# Mutating a minibinder against a DUF192 domain-containing protein

The target is a DUF192 domain-containing protein: MRRVQIIDKGRNTVIAGNVGVADHGFARMRGLLGRKSLDAGEGLWIRPSSGIHTFGMSFPIDVVGLNASLTVTKLWKNVKPQRMTTLKWNVRSVIELQAGLIESSGLKLGDQVLVKDYVAESEAR

The starting minibinder is: MSDPDLGYAAYLDDKGNPVFALYARGKLYTFSDPSNVKADFRKVVKIAKAVDPDVEVIDDDDDD

A model of the two together, with the target as the first chain:
Amino acid sequence: MRRVQIIDKGRNTVIAGNVGVADHGFARMRGLLGRKSLDAGEGLWIRPSSGIHTFGMSFPIDVVGLNASLTVTKLWKNVKPQRMTTLKWNVRSVIELQAGLIESSGLKLGDQVLVKDYVAESEAR
Amino acid sequence: MSDPDLGYAAYLDDKGNPVFALYARGKLYTFSDPSNVKADFRKVVKIAKAVDPDVEVIDDDDDD
Repeated sequence: MRRVQIIDKGRNTVIAGNVGVADHGFARMRGLLGRKSLDAGEGLWIRPSSGIHTFGMSFPIDVVGLNASLTVTKLWKNVKPQRMTTLKWNVRSVIELQAGLIESSGLKLGDQVLVKDYVAESEAR
Repeated sequence: MSDPDLGYAAYLDDKGNPVFALYARGKLYTFSDPSNVKADFRKVVKIAKAVDPDVEVIDDDDDD
């Protein structure tokens, strides 16, 4: 799975440095299912996506909804297991993150994120 | 890892039309009628709750 860094453009800080990208097939529906936790800096960027679920999960998450320009258009804080959202027309992708990261990072609606590729040493060769 | 009992995706397709996909008890349901988006979502929720009654919808009044 491809990995990226998610960066707060306005603060020039890394929100999460080891975020997987789910942009094909069943991975987008699976999300974080089967995980017991997220490690520091881990997350999942699901694209395209306009809504989320936490079916079968055992821990809460924060979720950042982005438009096509990677501007934050929706924030879901501390989403408990066994939840689903409606479709949000102004959300084109979502980033699932450790619970508490939205508050600790200071991320707000209207902020913009940057995405930089994370190149694992084995893949760089 | 075994397949989940329940999975969900909501997204806009290449034409900008809503798509709901639900995986429930080994079956994939897809709802993409652009004239009935709210009805399609209600169908997804009904099936999801039939599999897991503890499922809750959040942000159902935010329709930007």

Every structure and every effect on binding described here comes from computation, not from experiment.

## Ala9Ser

Ala9, in the binder's first strand, only grazes the target's Met29. The Ala9Ser candidate's predicted grip is no tighter or looser than before, so the starting design remains the baseline. The serine hydrogen-bonds to target Arg28 and rests against Met29, and binder Ala10 gains a backbone hydrogen bond to target Gly51. Binder Asp52 loses its bond to target Gln82, which may offset these gains.

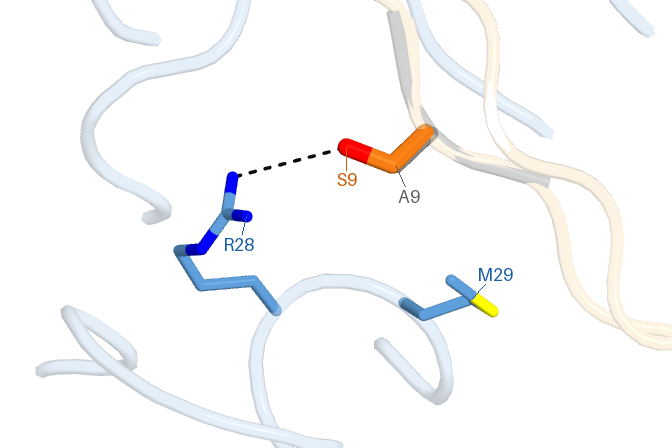
Ala9Ser, with the old side chain in gray, the new one in orange, and target Arg28 and Met29 in blue. In every panel, a dashed line is a polar contact in that particular model; only those that persist from model to model count as bonds in the text.

## Asp62Gln

Asp62, in the binder's acidic tail, forms a salt bridge with target Lys74 and lies against Lys88. If Asp62Gln were made, binding would probably be untouched, and the baseline stands. The glutamine finds no lasting partner, which suggests that this salt bridge is worth little.

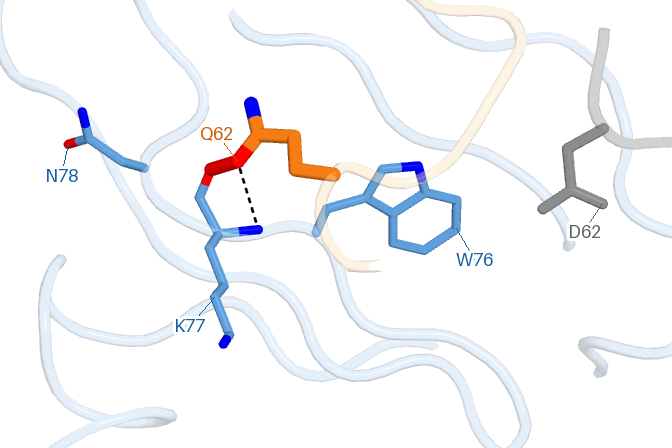
Asp62Gln near target Trp76, Lys77 and Asn78, with the old binder laid onto the new pose.

## Gly7Phe, Val55His, Asp62Phe and Asp64Asn

Binder Gly7 brushes target Met29, His53 and Phe55, while binder Val55 sits against target Phe55 and Met84. In the tail, Asp62 pairs with target Lys74 and Asp64 skims Trp89. Predicted binding with these mutations holds, and none is kept. Phe7 reaches target Phe26, Met29, Arg30 and Leu33, His55 adds target Gln82, and Phe62 shifts to target Thr86 and Leu87. The extra contact brings no net benefit, though gains and costs could be cancelling.

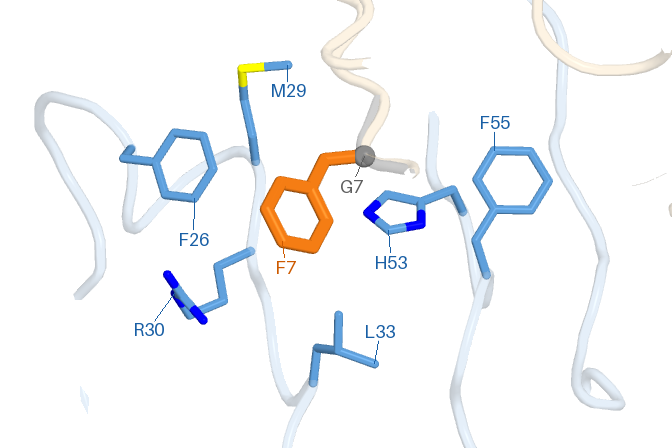
Gly7Phe among target Phe26, Met29, Arg30, Leu33, His53 and Phe55.

## Gly7Ala

Here binder Gly7, with its faint contacts to target Met29, His53 and Phe55, changes alone. Predicted binding with Gly7Ala improves, and this candidate becomes the baseline. The new methyl group settles against Met29, and alanine may also steady the strand better than flexible glycine. Phenylalanine could offer the same, but its bulk or its companion mutations may have masked the benefit. The bond from binder Ala10 to target Gly51 appears too, as it did in the neutral candidates, so it is an unlikely explanation.

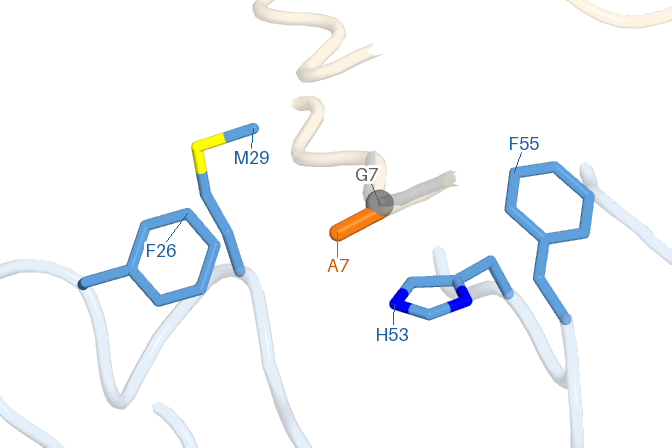
Gly7Ala beside target Phe26, Met29, His53 and Phe55.

## Tyr8Lys, Val19Ile, Leu28Asp and Asp64Tyr

Binder Tyr8 nestles among target Ile52, His53, Phe55 and Met84 and hydrogen-bonds to the Thr85 backbone. Binder Leu28 leans on target Met29, while Val19 and Asp64 graze target Leu87. With these mutations, predicted binding goes down sharply, and the candidate is dropped. Lys8 retains only His53, Asp28 leaves Met29, and binder Ala10 loses its backbone bond to target Ser50. New contacts from binder Tyr11 and Tyr64 do not compensate. Putting charges on two hydrophobic patches is the likely cause, though their effects cannot be separated.

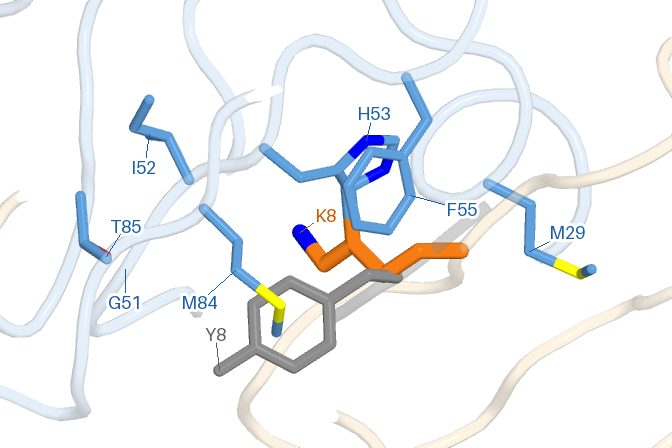
Tyr8Lys with target residues including Ile52, His53, Phe55, Met84 and Thr85.

## Tyr8Phe, Gly16Arg, Asp60Glu and Asp63Asn

Binder Tyr8 fills that same pocket and bonds to target Thr85, Gly16 skims target Trp89, and Asp60 and Asp63 have no stable partners. This candidate's modelled grip is about the same as the baseline's, which stays in place. Phe8 loses the hydrogen bond but keeps the ring contacts, so the ring probably matters more than the hydroxyl. Arg16 comes near the like charge of target Arg92 without an evident net penalty.

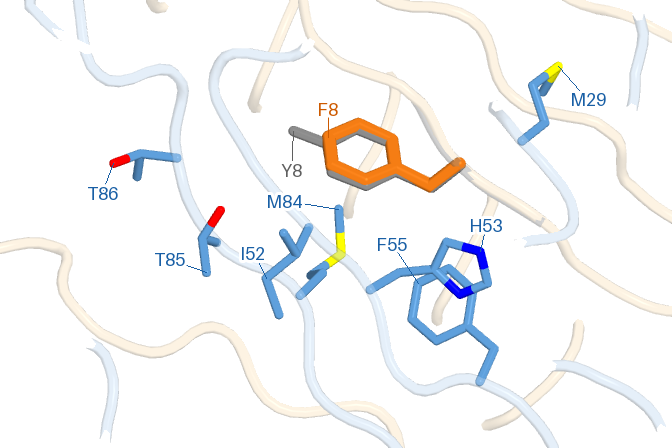
Tyr8Phe with target residues including Ile52, His53, Phe55, Met84 and Thr85.

## Leu12Phe

Leu12, further along the binder's first strand, lies against target Leu87, Trp89 and Arg92. Making Leu12Phe would probably leave binding as it is, so the leucine stays. The ring keeps those neighbours and adds target Ser50. The site seems to accept a larger hydrophobic group without rewarding it.

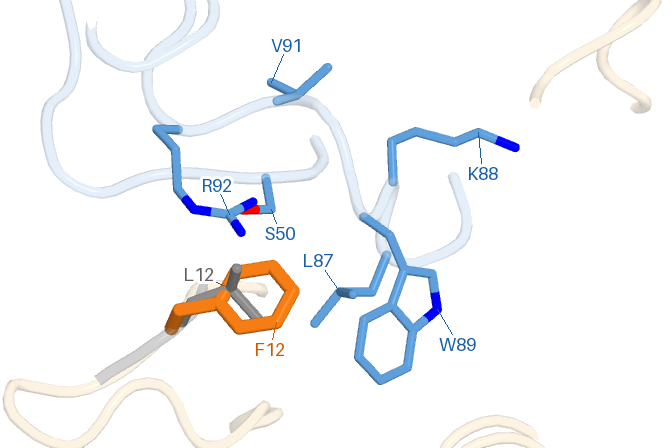
Leu12Phe with target residues including Ser50, Leu87, Trp89 and Arg92.

## Asp54Glu

Asp54, in a binder loop, makes only glancing contact with target Gln82 and Arg83. The computed verdict on Asp54Glu is neutral, and the baseline is unchanged. Glutamate carries the same charge and remains just as peripheral despite its longer reach.

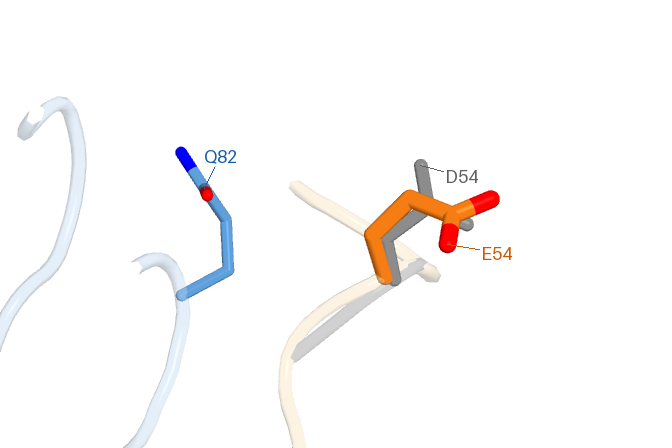
Asp54Glu beside target Gln82.

## Asp64Gln

The binder's C-terminal Asp64 brushes target Leu87 and Trp89. Predicted binding with Asp64Gln holds, and the candidate is set aside. The glutamine makes no persistent contact, as might be expected at a loose chain end.

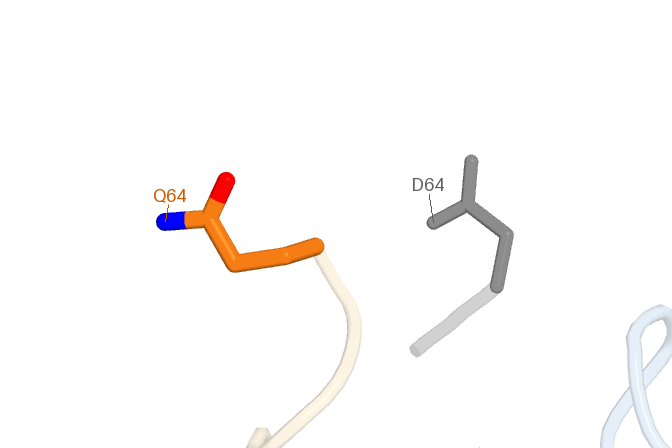
Asp64Gln, with the old binder laid onto the new pose and no target residue close enough to draw.

## Met1Gln, Ser35Ala, Asp60Glu and Asp64Gln

Binder Met1, Ser35 and Asp60 are loop residues with no regular hold on the target, and Asp64 only skims target Leu87 and Trp89. With these mutations, predicted binding goes up, and all four join Gly7Ala in the baseline. Gln1 lies against target Gly34 and hydrogen-bonds to its backbone. Glu60 grazes target Thr86, while Ala35 and Gln64 stay unengaged. An extra anchor at the N-terminus is the most visible explanation, especially as Asp64Gln alone was neutral, but Met1Gln is not tested separately.

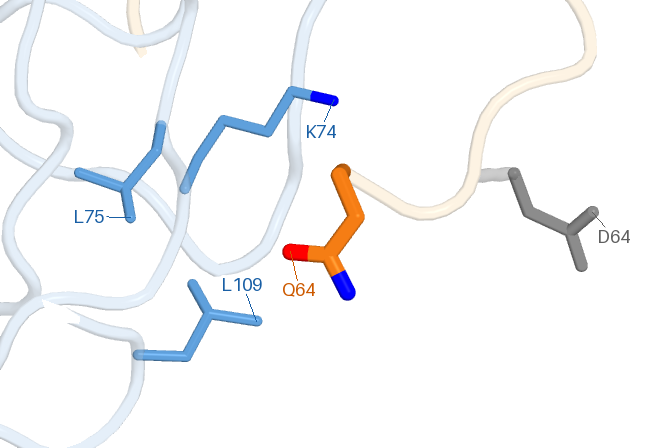
Asp64Gln near target Lys74, Leu75 and Leu109, with the old binder laid onto the new pose.

## Ala10Pro, Val44Ala, Asp54Asn and Asp59Gly

Binder Ala10 pairs its backbone with target Ser50 and Gly51 and touches Leu87. Binder Asp59 hydrogen-bonds to target Trp76, rests on Thr85, and holds Lys88 through a salt bridge and a backbone bond. Val44 and Asp54 sit at the margins. This candidate's predicted grip is far looser, and it is discarded.

Pro10, which has no amide hydrogen, keeps the Ser50 bond but loses the one to Gly51. Gly59 gives up nearly everything the aspartate did. Losing that polar anchor is a plausible main cause, although the other mutations may contribute.

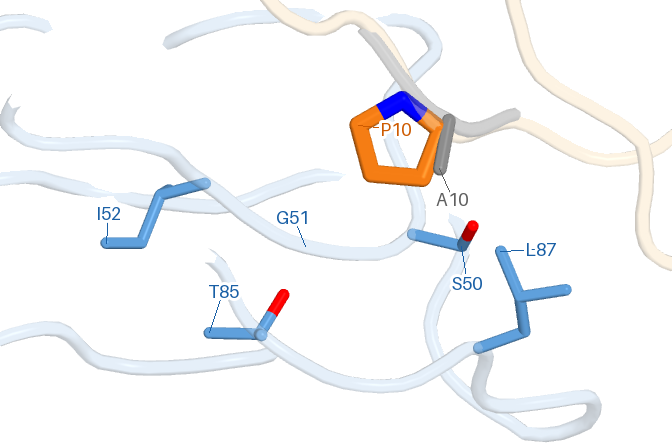
Ala10Pro beside target Ser50, Gly51, Ile52, Thr85 and Leu87.

## Phe41Gln

Phe41, on the binder's helix, covers target Met84, Thr85 and Thr86. If Phe41Gln were made, binding would probably be unaffected, so the baseline keeps phenylalanine. The glutamine still touches Thr86 and hydrogen-bonds to the backbone of target Leu87, while binder Ala10 loses its bond to Gly51. The new polar contact may make up for the lost aromatic packing.

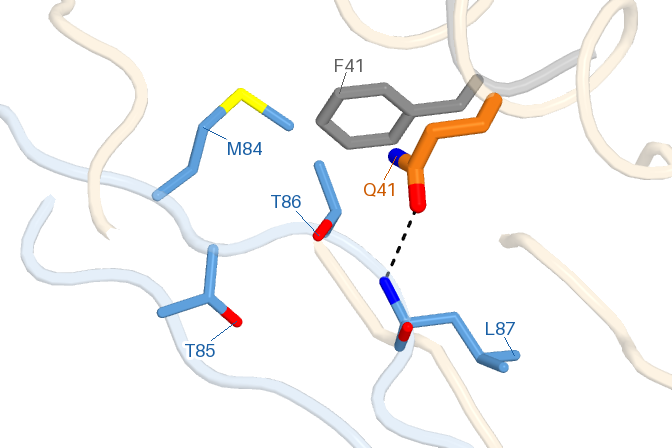
Phe41Gln against target Met84, Thr85, Thr86 and Leu87.

## Glu56Gln

Binder Glu56 pairs its backbone with target Gln82 and Met84 and forms a salt bridge with Arg83. The predicted verdict on Glu56Gln is neutral, and it is not carried forward. Glutamine preserves the backbone bonds and still lies along Arg83. Only the salt bridge goes, so the charge appears dispensable.

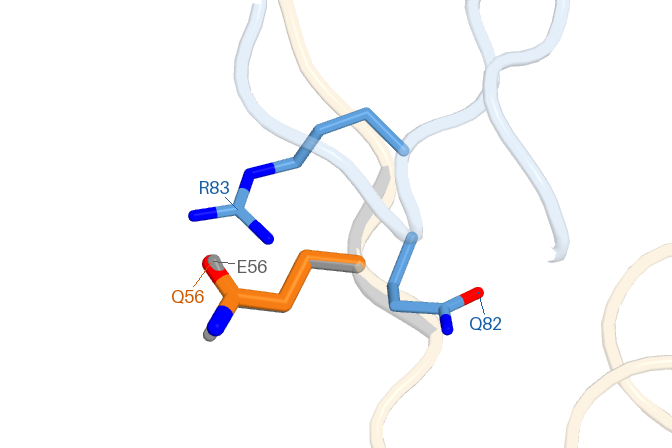
Glu56Gln beside target Gln82 and Arg83.

## Tyr11Glu, Leu12Arg, Val44Ile and Ile58Tyr

Binder Tyr11 rests on target Pro48 and Ser49, Leu12 meets target Leu87, Trp89 and Arg92, and Val44 grazes target Met84. Binder Ile58 fits against target Val79, Arg83 and Thr85 and pairs its backbone with Met84. Predicted binding with these mutations worsens, and the baseline stands.

Glu11 gains a salt bridge to target Arg28. Arg12 bonds to the Trp89 backbone, but leaves Leu87 and brings its positive charge close to Arg92. Tyr58 reaches the backbone of target Lys77 while abandoning Arg83 and Thr85, and neighbouring binder Asp59 loses its hydrogen bonds to target Trp76 and Lys88. Repulsion and a disturbed anchor may together outweigh the new bonds.

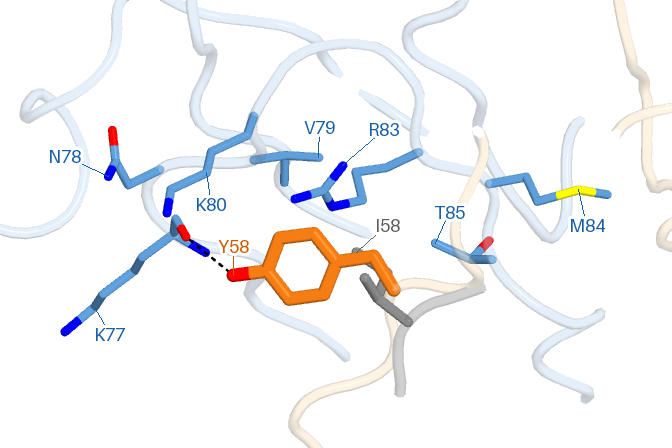
Ile58Tyr with target residues including Lys77, Val79, Arg83, Met84 and Thr85.

## Gln1Ser, Tyr8Val, Phe41Ser and Glu60Leu

Binder Gln1 bonds to target Gly34, Tyr8 and Phe41 both press on target Met84 and its surroundings, and Glu60 brushes target Thr86. With these mutations, predicted binding goes down steeply, and none is kept. No reliable bound arrangement emerges, so there are no new contacts to interpret. Shrinking both aromatic residues at once could hollow out the interface, but that is an inference from the baseline structure.

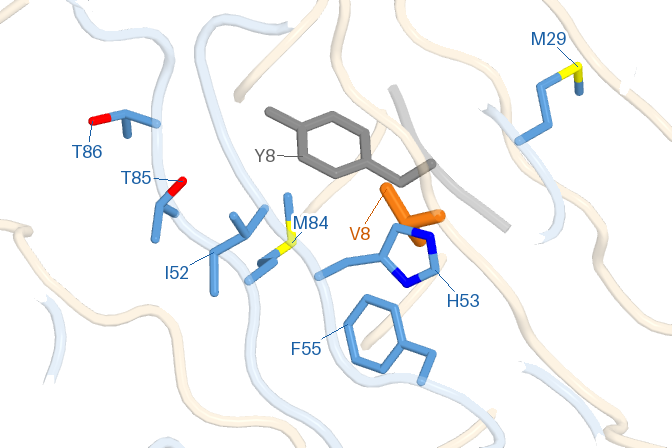
Tyr8Val with target residues including Ile52, His53, Phe55 and Met84.

## Ala10Pro, Leu12Phe, Ala21Glu and Ile58Leu

Binder Ala10 pairs with target Ser50 and Gly51, and Leu12 occupies the patch around target Trp89. Binder Ala21 touches target Met29, and Ile58 lies on target Val79, Arg83 and Thr85. The candidate's expected grip is no tighter or looser, leaving the baseline as it is.

Pro10 keeps the Ser50 bond, Phe12 again adds Ser50 to its neighbours, and Leu58 retains Val79, Thr85 and the backbone pairing with target Met84. Glu21 gains a salt bridge to target Arg28. Proline is therefore tolerable at position 10, at least in this company, which strengthens the suspicion that Asp59Gly drove the earlier loss.

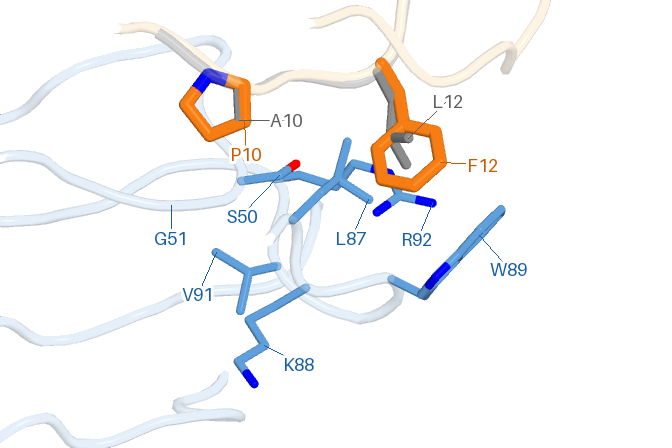
Leu12Phe and Ala10Pro with target residues including Ser50, Gly51, Leu87, Trp89 and Arg92.

## Leu6Val, Tyr8Phe, Leu12Pro and Asn17Gln

Binder Leu6 touches target Phe55, Tyr8 fills the adjoining pocket, and Leu12 meets target Leu87, Trp89 and Arg92. Binder Asn17 has no consistent partner. The computed verdict is that these mutations strongly destabilize binding, and they are rejected.

Val6 and Phe8 keep their packing, although Phe8 lacks the tyrosine's hydrogen bonds, and Gln17 merely skims Trp89. Pro12 leaves Leu87 and Trp89, touching target Pro48 and Arg92, and binder Pro18 also loses Leu87. Since Tyr8Phe was tolerated before, Leu12Pro is the leading suspect: it removes hydrophobic cover and may distort the strand.

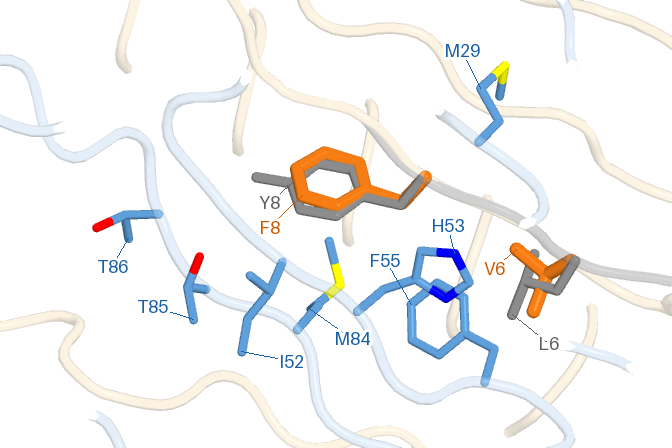
Tyr8Phe and Leu6Val with target residues including Ile52, His53, Phe55 and Met84.

## The resulting design

The design with the best predicted binding carries Met1Gln, Gly7Ala, Ser35Ala, Asp60Glu and Asp64Gln: QSDPDLAYAAYLDDKGNPVFALYARGKLYTFSDPANVKADFRKVVKIAKAVDPDVEVIDEDDDQ

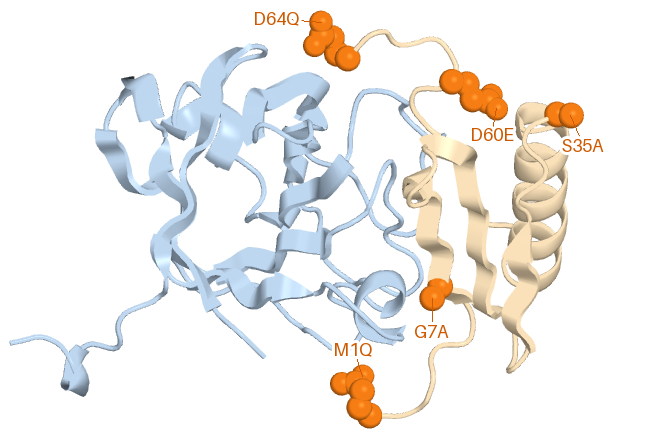
The whole complex, with the target in pale blue, the binder in pale orange, and side chains that differ from the start as orange spheres.

## What this target wants from a binder

The predictions favor an interface built on two stretches of backbone pairing: binder position 10 with target Ser50 and Gly51, and binder positions 56 and 58 with target Gln82 and Met84. Along the first strand, they favor alanine at 7 against target Met29, the only mutation to improve predicted binding by itself. They also point to an aromatic ring at 8, in the pocket formed by target Ile52, His53, Phe55 and Met84, and to leucine or phenylalanine at 12, over target Leu87 and Trp89.

Toward the ends of the binder, the models favor an aliphatic residue at 58, aspartate at 59 facing target Trp76 and Lys88, and possibly glutamine at 1. Position 41 accepts phenylalanine or glutamine, and the salt bridges from 56 and 62 each appear expendable.

The predictions argue against charges at 8 and 28, arginine or proline at 12, shrinking 8 and 41 together, and removing or displacing Asp59. These warnings all come from candidates with several mutations, so the blame on any single residue remains an inference.